Shaping a minibinder against a halobacterial SocA domain protein

The starting design was a 63-residue minibinder that laid two helices against its target, a type II toxin-antitoxin system antitoxin SocA domain-containing protein from Halobacteria, or possibly one domain of it. All structures and changes in binding here were predictions, not measurements.

Target sequence: MTHSNPQVNLEEKDMRELEEIIIEFLSKYDALYEKRIQKLVFYGEIFTAQHFGERLTNSDFMPYHHGPYSRAVTKAITNLRSNERISINPRRRGQQYTTEEEGGEISESKREWIDQIHEDSKNMGTDGLVDFAKDTWLWQNFDHEENIDFDEYIDQVVPSTQAHYRLYKEDRTPASDSRIDEVLM

Starting binder: MTLLEFAKIPLKTFKKFSKEGEELLKEKIGKSETGKEIIKEYQEYSKRMIKIKKEQIEKYKKR

A model of the two together, with the target as the first chain:
């Protein structure tokens, strides 16, 4: 067996950060369906990769029926529900999630990124985000249910080290690069 | 909002990044040879992304 199906393969610290990111998104809306949460996080991954050379989360995504999908996001939603940090409105079609929290416990840089992701996308419907996601290199270059290789995307599309610097004076970059650190000394 | 309108958002962003690179060359980071190299690579990346985003916009105009 040389190839495996996509699976949730996320360390506990990364799952906790993913949960906080989902809370941050939910705090900007009255309620969201999981499908929209999935597409917001995926758009966010594109946004941070292209602008900063960074992942937003360490979640795996795969091409699926309704655009890119992450089992880790689904598990994070389940965890948040089990811990009563999000609620479901049973009176609406499908399960819409909401939170009473004012934001996630995330870095200020990630809060600024998510603010911009929200501003970019708030007037775009979920089906539009799906259509956009299906037009990405990330969707088109991986098979159905195959984990999308974000490192390959970043290596081929984005100069990883130098892309960090453009917007990434000290406060905006979560990871440091030794070349950038040397120059900024 | 439409896909065409949505696709224009990142084009504006990378145009802004390209302009910002010229200003960074005037700051302390742009005065070292290492800093100049970093900024120029970032400017070349921004130009490549502008081209890609323009192509995406043309695709959506044909829908």
């Amino acid at each position: 067996m040389t190839h495996s199906n996509p699976q949730v393969n996320l360390e506990e610290k990364d799952m906790r950060e993913l949960e906080e990111i989902i809370i941050e998104f939910l705090s900007k809306y009255d309620a969201l369906y999981e499908k929209r949460i999935q597409k917001l996080v995926f758009y966010g991954e594109i946004f941070t990769a292209q602008h900063f050379g960074e992942r937003l989360t360490n979640s795996d995504f795969m091409p699926y029926h309704h655009g890119p999908y992450s089992r880790a996001v689904t598990k994070a939603i389940t965890n948040l529900r089990s811990n009563e940090r999000i609620s479901i409105n049973p009176r609406r079609r499908g399960q819409q999630y909401t939170t009473e929290e004012e934001g996630g416990e995330i870095s200020e840089s990630k809060r600024e990124w998510i603010d911009q992701i929200h501003e970019d996308s708030k007037n775009m419907g979920t089906d539009g985000l799906v259509d956009f996601a299906k037009d990405t290199w990330l969707w088109q270059n991986f098979d159905h249910e195959e984990n999308i290789d974000f490192d390959e995307y970043i290596d081929q599309v984005v100069p990883s080290t130098q892309a960090h610097y453009r917007l990434y004076k000290e406060d905006r970059t979560p990871a440091s690069d030794s070349r950038i650190d040397e120059v900024l000394m | 909002m439409t896909l065409l309108e949505f696709a224009k958002i990142p084009l504006k962003t990378f145009k802004k990044f390209s302009k910002e690179g010229e200003e960074l060359l005037k700051e302390k980071i742009g005065k070292s040879e290492t800093g100049k190299e970093i900024i120029k690579e970032y400017q070349e990346y921004s130009k490549r992304m502008i081209k890609i985003k323009k192509e995406q916009i043309e695709k959506y105009k044909k829908r």

On the binder's first helix, F6 nestled among target Y43, S121, M124, L129 and F132, while F14 and F17 leaned on target H51. From the second helix, Y45 met target Q50 and V157 to P159, and the binder's tail reached target D135. Each round made substitutions in the template, the best design so far, and was compared with it.

Round one made T13N in the first helix and G35V in the second, for a large predicted gain. T13 had rested against target H51, whereas the asparagine amide hydrogen-bonded to target D120. V35 found no lasting contact, though the binder repositioned. The new bond plausibly helped, but neither substitution was tested alone. Both entered the template.

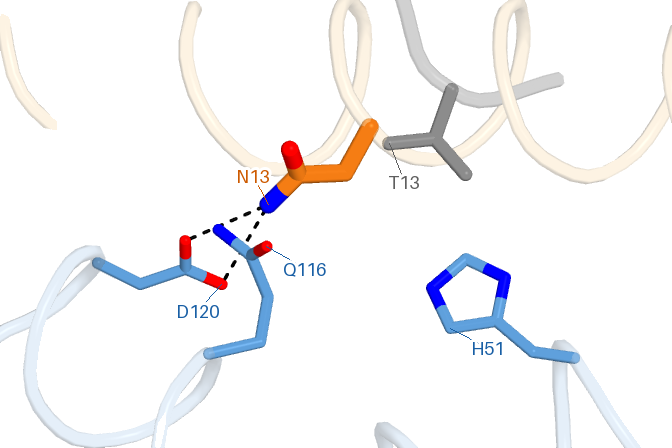
T13N near target H51, Q116 and D120, with the old side chain gray, the new one orange and target residues blue. Each close-up shows one of several predicted models, with close polar atoms joined by dashes; the discussion ignores those that don't recur across predictions.

Round two paired K28R, in the connecting loop, with Y42F in the second helix, and the result was a predicted loss. K28 had lain against target R172, while arginine only grazed target D171 and I180. F42 newly met target T161 and H164, but binder F17 left target F47. The template stayed.

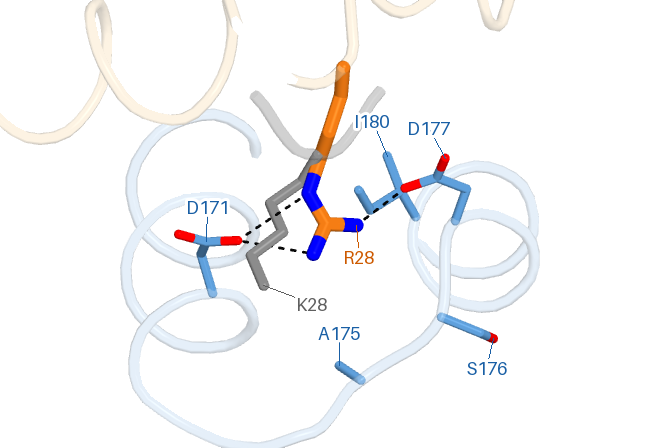
K28R near target D171, D177 and I180, with the old binder overlaid on the new pose.

In round three, M1F at the amino terminus and E41D in the second helix brought a large predicted loss. M1 had lain against target N123 and M124, with a backbone hydrogen bond to N123, while E41 had merely brushed target S160. The variant could not be placed reliably, so its contacts offered no explanation.

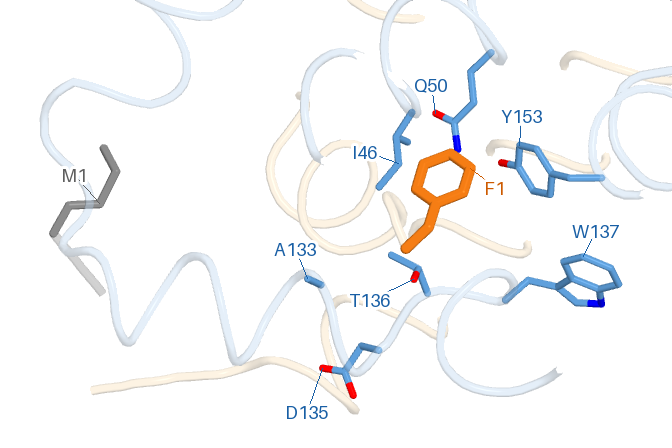
M1F with target Q50, D135 and W137, the variant overlaid on the earlier pose.

Round four introduced P10Q in the first helix and Y42H in the second, giving a large predicted gain. Glutamine touched target F132 more lightly than proline had, and H42 only skimmed target T161, where tyrosine had held no contact. Binder F6 added contact with target D120. Removing a proline may have steadied the helix, since the contacts explained little. Both were carried forward.

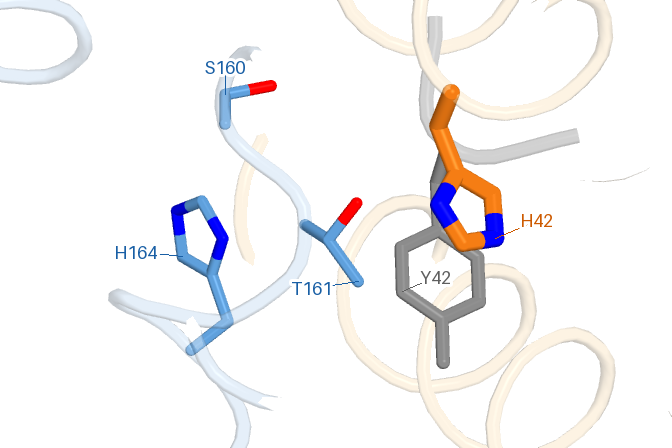
Y42H beside target S160, T161 and H164.

Round five combined M1A and L3Q, at the binder's beginning, with R48N in the second helix, at a large predicted loss. Alanine gave up methionine's hold on target N123 and M124, and glutamine gave up leucine's on target D131 and F132. R48 had had little contact to lose. The binder moved and F6 lost neighbours, suggesting that this end needed its nonpolar side chains.

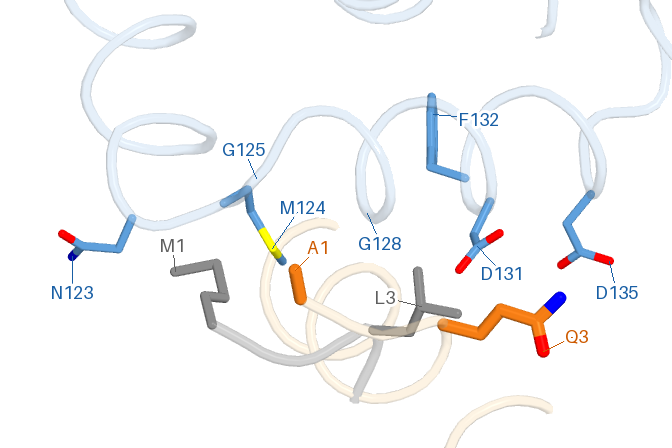
L3Q and M1A near target N123, M124, D131 and F132.

For round six, N13T and G21E, both in the first helix, produced a large predicted loss. Threonine replaced the amide that had bonded to target D120, while G21 had had no regular partner. Losing that bond would fit round one, but no dependable pose emerged, and the glutamate could also have been responsible.

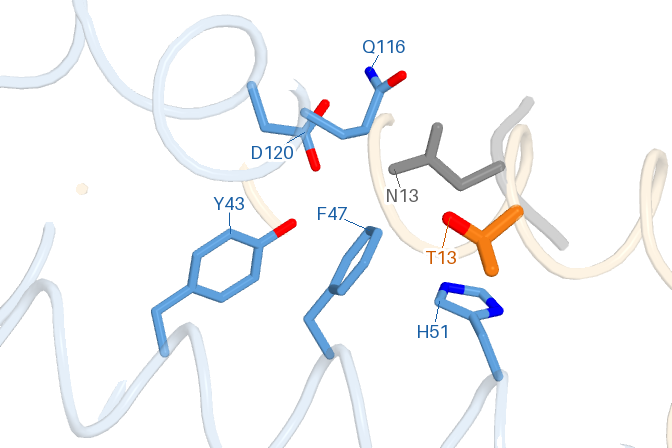
N13T near target H51, Q116 and D120, the variant overlaid on the earlier pose.

Round seven tried F14M in the first helix and E41Y in the second, with essentially no predicted change. Methionine kept target H51 but dropped Q50. Position 41 traded target P159 for H164 and P174, and in a rearranged complex binder T34 bonded to target Y168. Gains and losses may have cancelled, and the template stood.

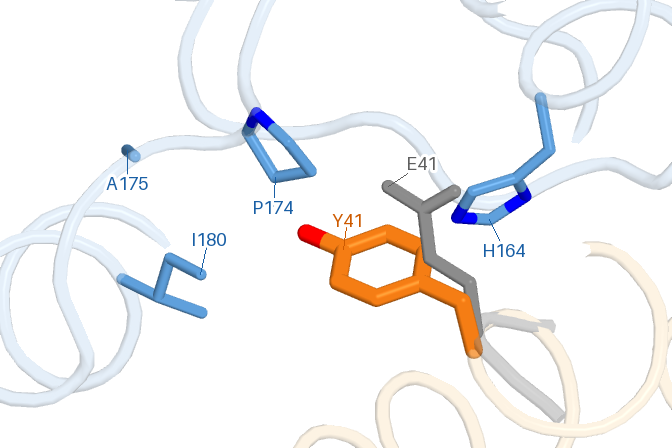
E41Y near target H164 and P174, with the old binder overlaid on the new pose.

Round eight put F6L and F17Y in the first helix and R48F in the second, and a large predicted loss followed. Leucine fell short of target S121 and L129, which the phenyl ring had reached. Y17 kept target H51 but lost F47 and F52, and F48 engaged nothing consistently. New salt bridges elsewhere did not compensate, perhaps because the pocket at position 6 was underfilled.

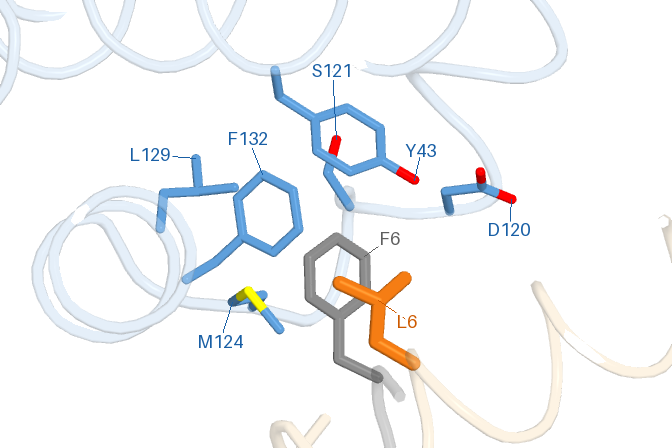
F6L among target Y43, S121, M124, L129 and F132.

In round nine, L3V in the first helix, with V35S and Y45N in the second, meant a large predicted loss. Valine retained target F132 but not D131, and position 35 remained unengaged. Asparagine lost tyrosine's hydrogen bond to the target Q50 backbone and its contact with V157 to P159, and the binder shifted. The missing ring was a likely contributor.

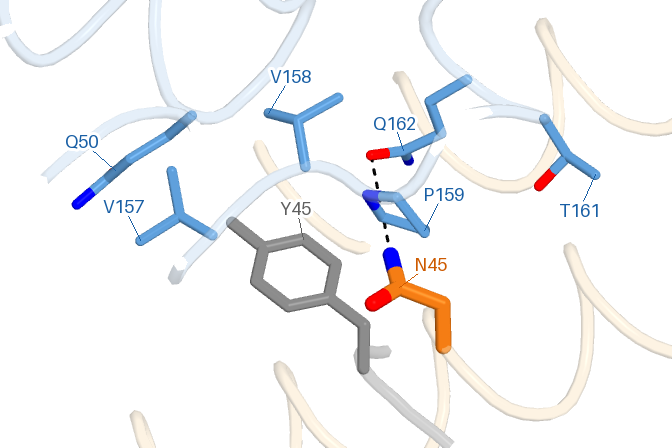
Y45N near target Q50, V157, V158 and P159.

Round ten made F17L in the first helix and K40E and Y45H in the second, yielding a predicted gain. Histidine preserved tyrosine's contacts and added a hydrogen bond to the target V157 backbone, as a ring with two nitrogens can. L17 kept only target H51, and position 40 stayed off the interface. Binder E20 and E27 formed salt bridges with target K169 and R172, and V35 met target Y168. All three substitutions joined the template, sharing the credit.

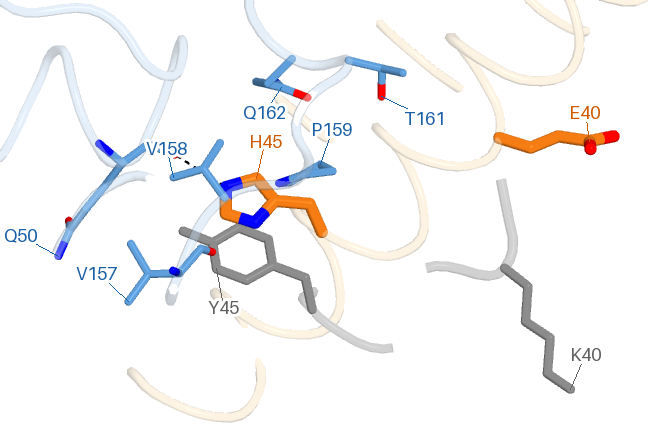
Y45H and K40E, with target Q50, V157, V158 and P159.

Round eleven, M1Q at the terminus with L17F in the first helix, came out as a large predicted loss. Phenylalanine recovered target F47 and F52, but glutamine lost methionine's contacts with target N123 and M124, and binder F6 slipped from target S121. Since F17 had served in earlier templates, losing methionine seemed the likelier cause.

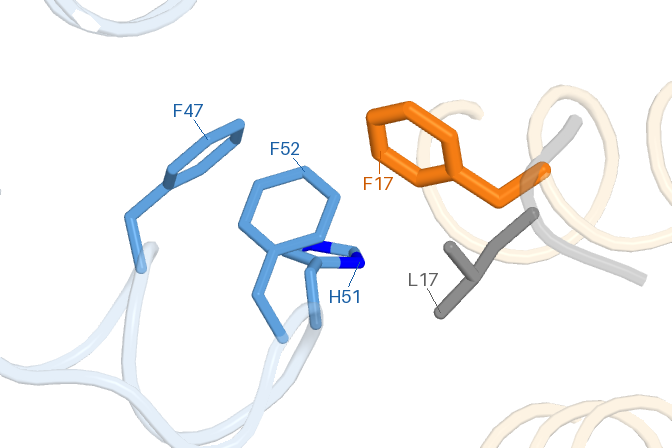
L17F beside target F47, H51 and F52.

Round twelve made L24G in the first helix and E27G in the loop, for a predicted loss. L24 had covered target Y165, K169 and R172, and E27 had paired with R172's positive charge. Glycine, lacking a side chain, did neither, and may also have loosened the backbone.

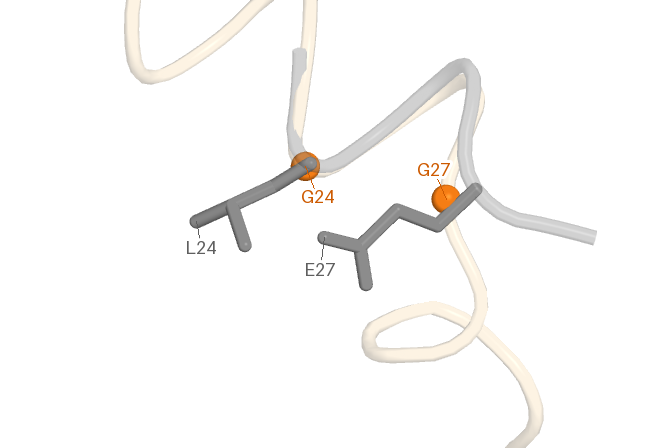
L24G and E27G, with the old binder overlaid on the new pose and no target residue close enough to draw.

With L3F and L17Q, both in the first helix, round thirteen registered a large predicted loss. The leucines had touched target D131 and F132, and target H51, respectively. Extra bulk at 3 or polarity at 17 might have been unwelcome, but the variant's placement was too uncertain to tell.

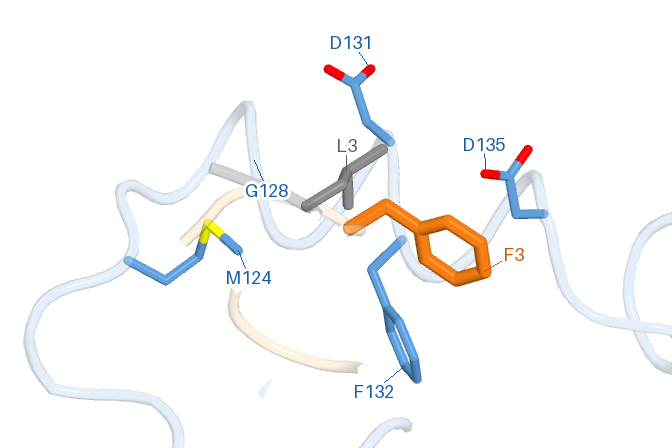
L3F near target D131, F132 and D135, the variant overlaid on the earlier pose.

Round fourteen placed N13Y in the first helix and H42R in the second, and the predicted loss was large. N13 had bonded to target D120, and H42 had by then acquired hydrogen bonds to target Q162 and Y165. Larger side chains may have fitted these polar sites poorly, though no trustworthy pose was available to show it.

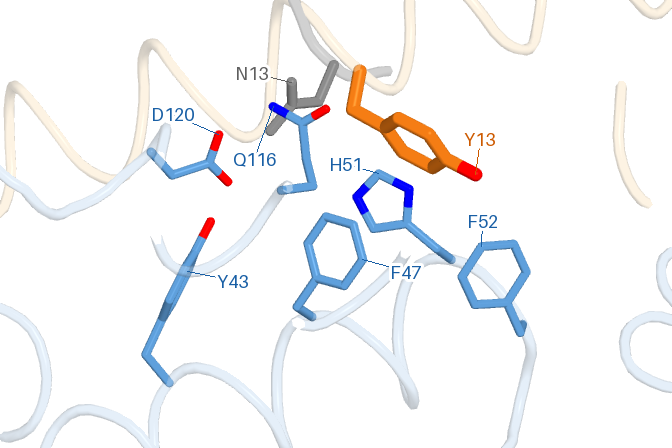
N13Y near target F47, H51 and D120, the variant overlaid on the earlier pose.

In round fifteen, R48Y in the second helix and R63N at the tail left predicted binding about level. Position 48 lost its faint touch on target V157, and position 63 its salt bridge to target D135, while binder E20 gained a bond to target Y165. Neither arginine appeared essential, but the template was retained.

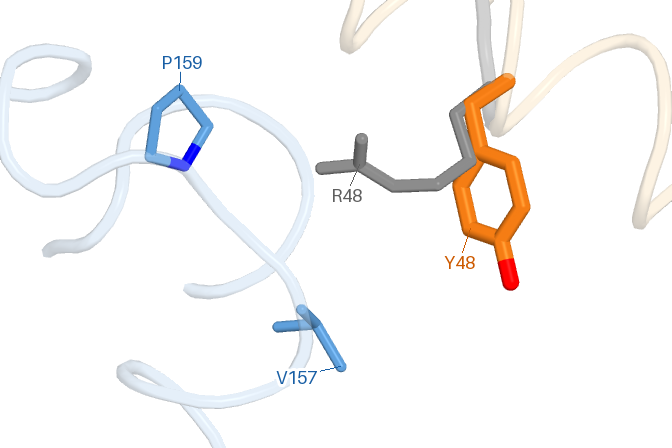
R48Y near target V157 and P159.

Round sixteen made V35A and I38L in the second helix, resulting in a predicted loss. Alanine still touched target Y168, but leucine lost isoleucine's contact with target T161, keeping H164 and Y165. Binder H45 also lost its bond to target V157. The original branched side chains probably fitted this surface more snugly.

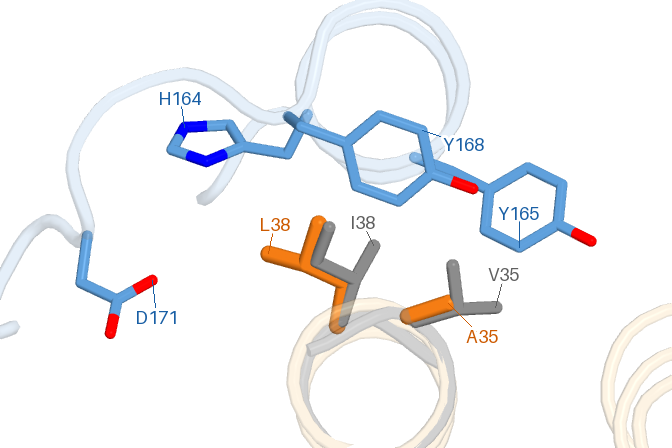
I38L and V35A near target H164, Y165 and Y168, with the old binder overlaid on the new pose.

The best design was therefore the round-ten template, carrying P10Q, T13N, F17L, G35V, K40E, Y42H and Y45H. It had a confidently modelled interface and represented a large predicted gain over the start.

Final binder: MTLLEFAKIQLKNFKKLSKEGEELLKEKIGKSETVKEIIEEHQEHSKRMIKIKKEQIEKYKKR

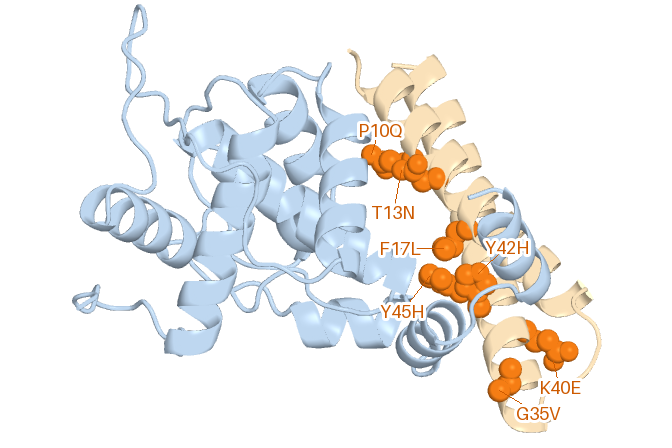
The whole final complex, with the target pale blue, the binder pale orange and side chains that differ from the start as orange spheres.

Although substitutions always came in groups, the predictions favored a consistent pattern. Around target M124, L129 and F132, they favored binder methionine at 1, leucine at 3 and phenylalanine at 6. Asparagine at 13 suited target D120, and nonpolar residues at 14 and 17 suited H51. Histidine at 45 offered both a ring and hydrogen bonds for the target's Q50 and V157 backbone, and histidine at 42 suited Q162 and Y165. Binder L24, V35 and I38 covered the surface around target Y165 and Y168, with glutamates at 20 and 27 facing K169 and R172.

The predictions argued against replacing M1, L3 or N13, shrinking F6, removing the ring at 45, or stripping 24 and 27 to glycine. Binder positions 48 and 63 appeared more forgiving.